# Mutating an antibody Fv against TonB

The surface this antibody covers on the energy transducer TonB from Achromobacter pestifer spans helices, strands and the loops between them. It mixes hydrophobic side chains, charged groups and exposed backbone.

Target sequence: MAYAGQVKARIETALSTLDDTVTQRLRAAEPQAGAAQSWVARVWVDRHGTLSGLELDEQAGSAVERELRALLVGMPIGESPPEKLRLPIIMRLDWTEAPPPGNAEGTPPVVPH

Starting Fv: VH: QVQLVQSGAEVKKPGSSVKVSCKASGGSISYLLISWVRQAPGQGLEWMGWINPRFSHANYAQKFQGRVIITADESSNTAYMELNSLKSEDTAVYYCAKRAFDDDPKKSFVDSFALDIWGQGTMVTVSS VL: DIVLTQTPLSLPVSLGDQASISCRSSQSLSDDYLDILMHWYLQKPGQSPKLLIYKTSIRESGVPDRFSGSGSGTDFTLKISRVEAEDLGVYFCSQYDEDRQITFGAGTKLELK

All structures and binding outcomes here are computer predictions, not measurements. Binder residues are marked VH or VL, and unmarked residues belong to the target. Numbering runs sequentially along each chain, with no antibody scheme applied. Each variant is made from the best design so far, called the template.

## 1. VH Y31F, F101W, F109N and VL Y33E

Do these four mutations make the binder stickier to TonB?

No, it is predicted to be far less sticky. In the template, VH Tyr31 hydrogen-bonds to Asp19 and rests against Val22 and Leu71. VH Phe101 lies on Arg66 and Ala70, VH Phe109 on Trp44, and VL Tyr33 on Leu87. The variant cannot be placed reliably on the target, and no one mutation can be blamed.

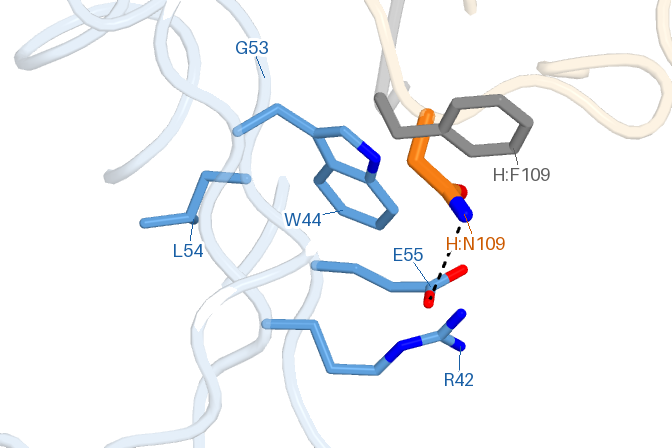
VH F109N near Trp44, Leu54 and Glu55, with the old side chain gray, the new one orange and target residues blue. Throughout, dashed lines are the polar contacts of just the one model drawn; the description keeps to bonds found in a majority of the models.

## 2. VL R100Q

Should I prioritize VL R100Q when choosing which binders to make?

Yes, predicted binding rises. In CDR-L3, VL Arg100 leans on Asp46 and His48 and hydrogen-bonds to Thr50. Glutamine bonds to Asp46 and the backbone of Thr50 and Leu51, and touches Ser52. Its shorter amide side chain, both donor and acceptor, probably suits this strand better. VH His57 also gains a hydrogen bond to Thr50, and VH Arg99 one to the Ala70 backbone. This variant becomes the template.

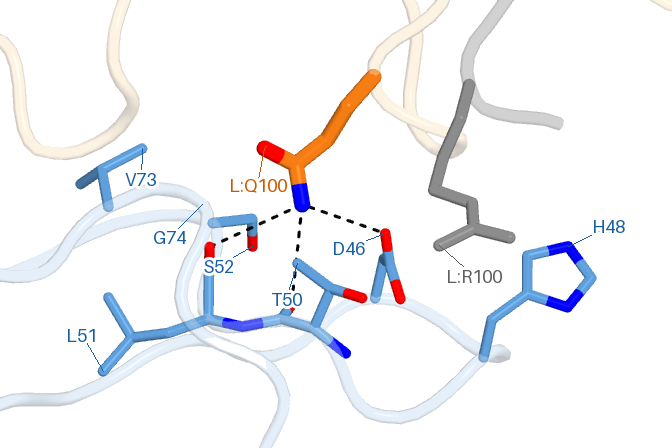
VL R100Q beside target Asp46, Thr50, Leu51 and Ser52.

## 3. VH Y31I, R99K, F109L and VL Y33S

So if I introduce these mutations, does binding go down?

Yes, it is predicted to drop. VH Tyr31 sits against Asp19, Val22 and Leu71, VH Arg99 bonds to the Ala70 and Val73 backbone, VH Phe109 engages Trp44 and Leu54, and VL Tyr33 grazes Ser52. The binder shifts, and none of the replacements holds a lasting contact, not even the lysine that preserves the charge.

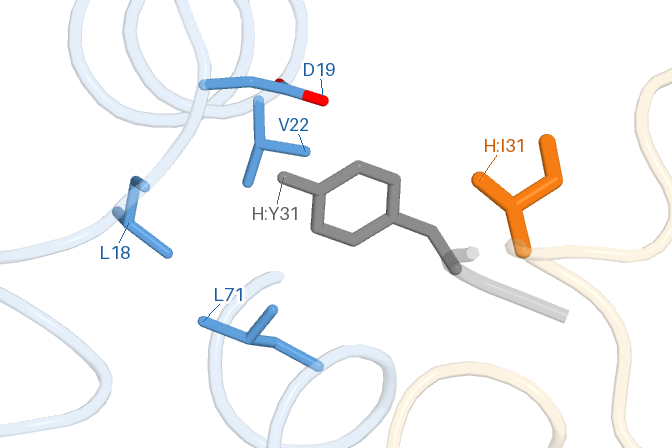
VH Y31I beside target Asp19, Val22 and Leu71.

## 4. VH F109M

Does the VH F109M variant retain, exceed or fall short of the template's binding?

It exceeds it in the prediction. Like phenylalanine, methionine at this CDR-H3 position lies against Trp44 and pairs its backbone with that of Leu54, so the local contacts do not explain the gain. A flexible side chain may let the Fv settle differently: VH Tyr31 recovers its hydrogen bond to Asp19, while VH Val2 and VH Lys98 reach Pro112 and His113 on the target's C-terminal tail. The mutation is carried forward.

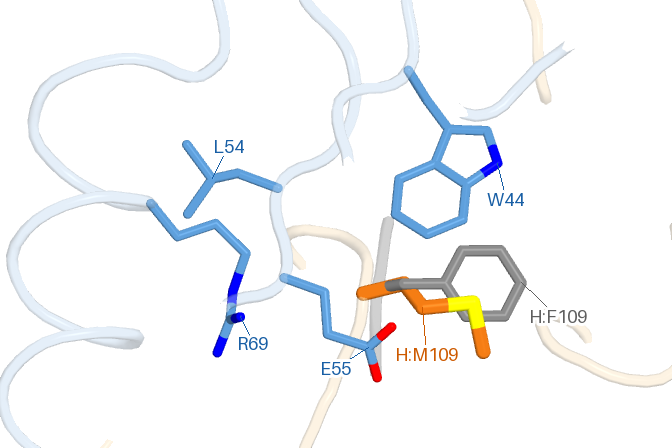
VH F109M beside target Trp44, Leu54, Glu55 and Arg69.

## 5. VH L32G, F101L and VL Y33M, E98G

Does this set make the binder stickier?

No, the modelled binder is much less sticky. VH Phe101 spans Arg66, Glu67, Ala70 and His113, whereas leucine reaches only Ala70. VH Gly32 trades a Pro112 contact for a backbone bond to Ala70, VL Met33 finds Trp44, and VL position 98 still only brushes Asp46. The binder moves, and VH Tyr31 loses its bonds to Asp19. Thinner coverage of the helix may contribute, but no mutation is isolated.

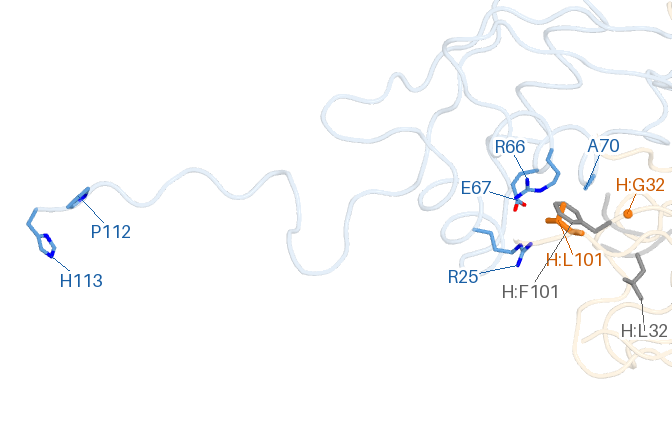
VH F101L and L32G with target Arg66, Glu67, Ala70 and Pro112.

## 6. VH G27N, F55L, F101N and VL Y96R

Should I prioritize this combination?

No, computed binding falls steeply. VH Gly27 and VL Tyr96 have little or no contact in the template, but VH Phe55 covers Arg10, Ala14, Met75 and Pro76, and VH Phe101 covers the helix around Ala70. Removing both rings is a plausible cause, though the variant gives no trustworthy complex to inspect.

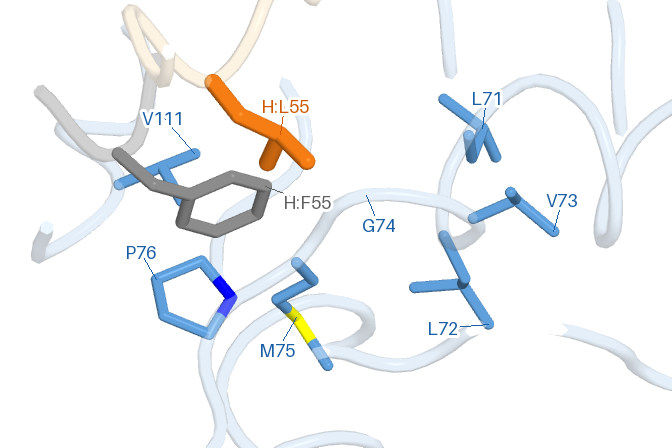
VH F55L near target Gly74, Met75 and Pro76.

## 7. VH S30K

If I introduce VH S30K, does binding go down?

Yes, a large drop is predicted. VH Ser30 in CDR-H1 has no stable contact, and lysine adds a salt bridge to Asp19. However, the binder shifts, losing tail contacts and the bond from VH Tyr31 to the Asp19 backbone. In this template, the new charge pair seems not to repay that disruption.

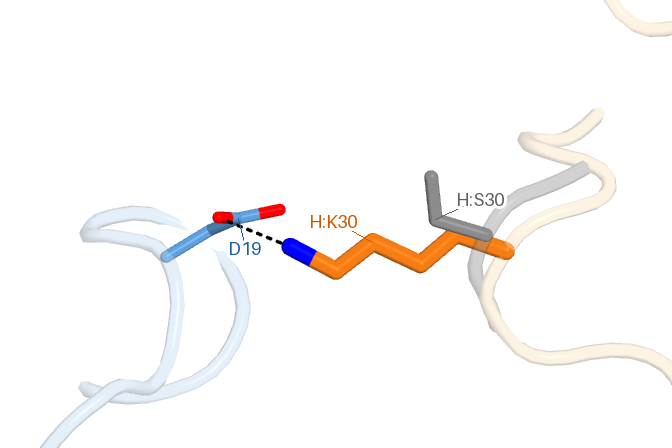
VH S30K beside target Asp19.

## 8. VH R99M, M109K, F113V and VL Q100L

Does this variant match, beat or trail the template?

Its predicted binding trails far behind. VH Met99 cannot make arginine's side-chain bonds to Ala70 and Val73, VH Lys109 gives up Trp44 and Leu54 to skim Glu55, and VH Val113 loses phenylalanine's contact with Val73. VL Leu100 touches Thr50 and Ser52 but lacks glutamine's hydrogen bonds. The lost bonds to target backbone probably share the blame.

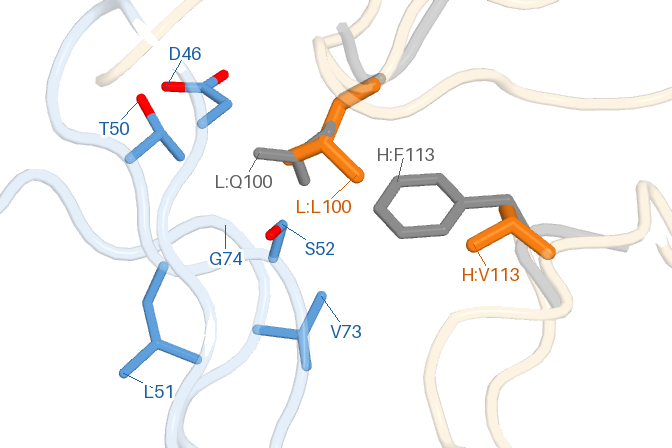
VL Q100L and VH F113V with target Asp46, Thr50, Ser52 and Val73.

## 9. VH N52R

Does VH N52R make the binder stickier?

No, it is expected to be far less sticky. VH Asn52 in CDR-H2 hydrogen-bonds to the Gly74 backbone. With arginine as the only change, the binder's position is too uncertain for contacts to explain the result.

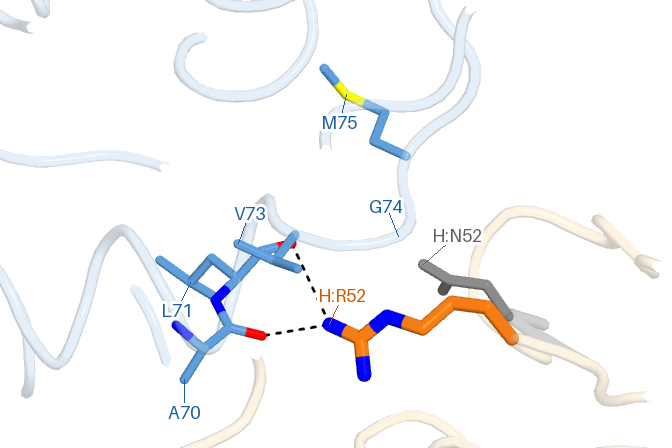
VH N52R near target Ala70, Leu71, Val73 and Gly74.

## 10. VH R99A

Is VH R99A worth prioritizing?

No, predicted binding falls sharply. VH Arg99 reaches from CDR-H3 to the backbone of Ala70 and Val73, where a helix ends and carbonyls tend to be available. Alanine keeps no contact, and the binder slips into another position. This suggests that the arginine is an anchor.

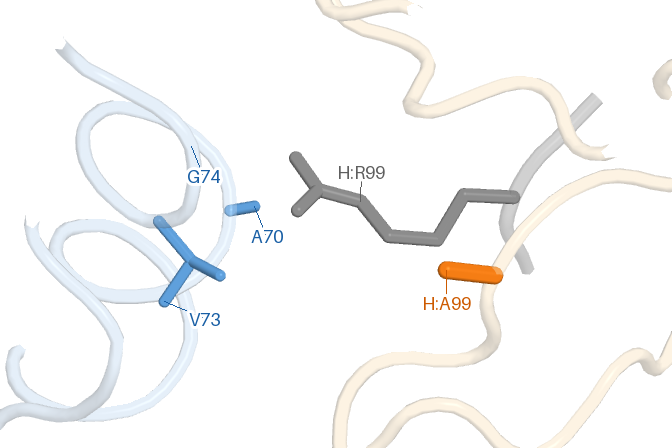
VH R99A with target Ala70, Val73 and Gly74.

## 11. VH D111P

So does binding go down with VH D111P?

Yes, it drops a long way in the model. VH Asp111 rests on Val73, and proline keeps that contact while adding Ser52. Elsewhere, VH Trp50 leaves Gly74 and tail contacts disappear. The local contacts do not explain the drop; perhaps this version of CDR-H3 adapts poorly to a stiffer backbone.

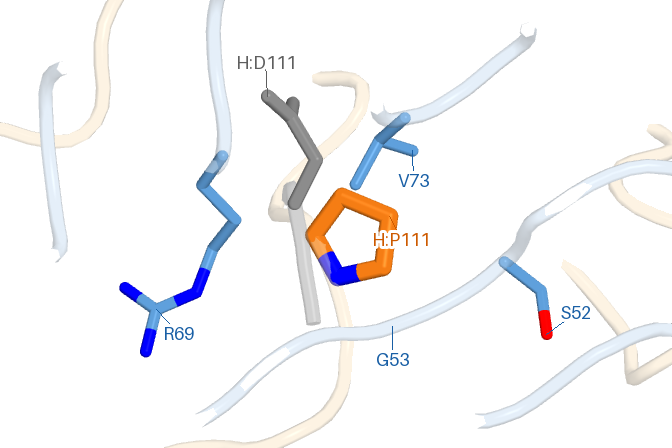
VH D111P beside target Ser52, Arg69 and Val73.

## 12. VH D111Y

Does VH D111Y retain, exceed or fall short of the template's binding?

It is predicted to fall far short. Tyrosine extends the contact from Val73 to Ser52 and Arg69, but tail contacts and the bond from VH Tyr31 to the Asp19 backbone are lost. The extra bulk here apparently comes at a cost elsewhere.

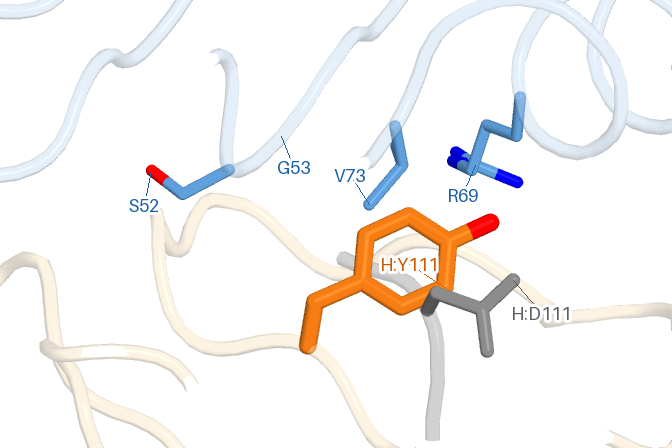
VH D111Y beside target Ser52, Gly53, Arg69 and Val73.

## 13. VH Y31R

Is the binder stickier with VH Y31R?

No, it is computed to be much less sticky. VH Tyr31 offers a ring to Val22 and Leu71 and hydrogen bonds to Asp19. Arginine instead lies against Arg25, putting two positive charges together, and the binder shifts. Repulsion and the loss of tyrosine's fit probably both matter.

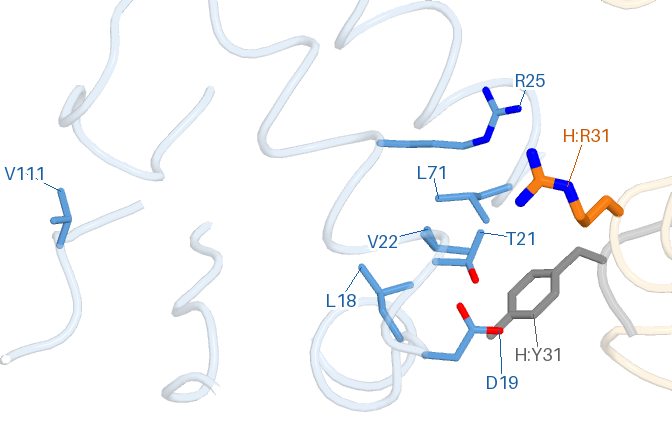
VH Y31R among target Asp19, Val22, Arg25 and Leu71.

## 14. VH S28F, R99Y, D104K and D111Q

Should this variant be high on my list to make?

No, predicted binding falls heavily. VH Ser28 and VH Asp104 only graze Pro112 and Arg66, respectively, while VH Asp111 touches Val73 and VH Arg99 bonds to the target backbone. No dependable arrangement emerges for the variant. Given VH R99A, losing the arginine is a likely contributor.

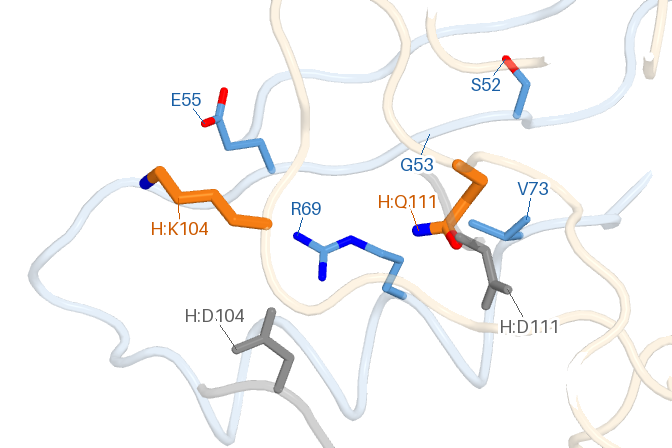
VH D111Q and D104K with target Ser52, Glu55, Arg69 and Val73.

## 15. VH D104E

If I introduce VH D104E, does binding go down?

Yes, modelled binding drops. VH Asp104 brushes Arg66, whereas the longer glutamate has no steady partner. Contacts with Pro112 and His113 also vanish, so the effect may be indirect. The template still carries only VL R100Q and VH F109M.

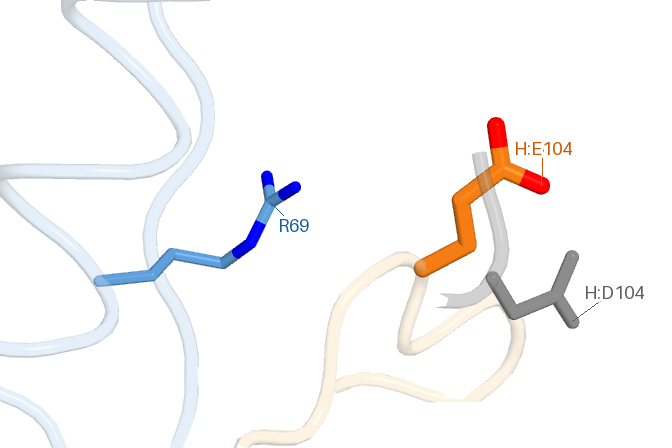
VH D104E near target Arg69, with the old binder laid onto the new pose.

## 16. VH S30K, N52R, M109P and D111P

Does this variant retain, exceed or fall short of the template's binding?

It is predicted to exceed it, and becomes the template. VH Lys30 makes a salt bridge to Asp19 that serine lacks. VH Arg52 replaces asparagine's bond to Gly74 with bonds to the Ala70, Leu71 and Val73 backbone, while resting on Gly74. VH Pro109 keeps the Trp44 and Leu54 contacts, adding Glu55 and a bond from its backbone to Arg69. VH Pro111 touches Arg69 as well as Val73.

Three of these mutations each cause a large predicted loss alone, and VH M109P is never tested by itself. The paired prolines may shape CDR-H3 so that the new lysine and arginine fit, but the credit belongs to the combination.

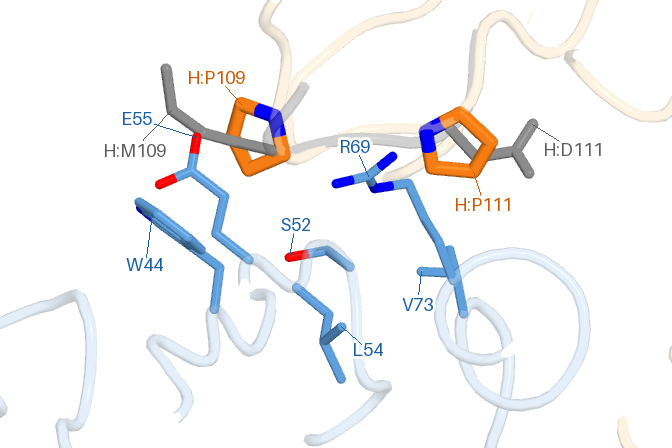
VH M109P and D111P with target Trp44, Leu54, Glu55, Arg69 and Val73.

## What does this target want from a binder?

The best design is variant 16, which carries VH S30K, N52R, F109P and D111P plus VL R100Q relative to the start. It is predicted to bind far better than the starting Fv, with a confidently modelled interface.

Final Fv: VH: QVQLVQSGAEVKKPGSSVKVSCKASGGSIKYLLISWVRQAPGQGLEWMGWIRPRFSHANYAQKFQGRVIITADESSNTAYMELNSLKSEDTAVYYCAKRAFDDDPKKSPVPSFALDIWGQGTMVTVSS VL: DIVLTQTPLSLPVSLGDQASISCRSSQSLSDDYLDILMHWYLQKPGQSPKLLIYKTSIRESGVPDRFSGSGSGTDFTLKISRVEAEDLGVYFCSQYDEDQQITFGAGTKLELK

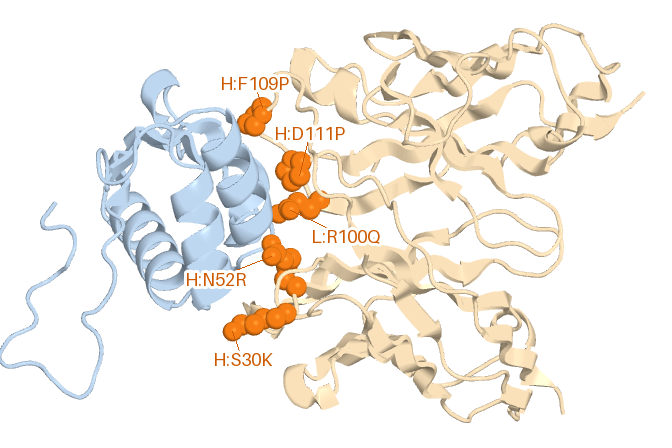
The whole final complex, with the target pale blue, the binder pale orange and side chains that differ from the start as orange spheres.

The predictions favor hydrogen bonds to exposed target backbone: arginine at VH 99 for the helix end at Ala70, and glutamine at VL 100 for Thr50 and Leu51. They favor tyrosine at VH 31, between Asp19 and the hydrophobic Val22 and Leu71, and methionine at VH 109 against Trp44. Better still is proline there, together with VH Lys30, VH Arg52 and VH Pro111.

VH Phe55, VH Phe101 and VH Phe113 supply aromatic packing that looks worth keeping, although they are only mutated in groups. VL Asp99, never varied, pairs with Arg47.

The predictions argue against removing the backbone-binding side chains, placing a positive charge at VH 31 near Arg25, putting a bulky ring at VH 111 or lengthening VH Asp104. They also favor keeping the last four mutations together, since a new contact seems to help only when the rest of the interface can accommodate it.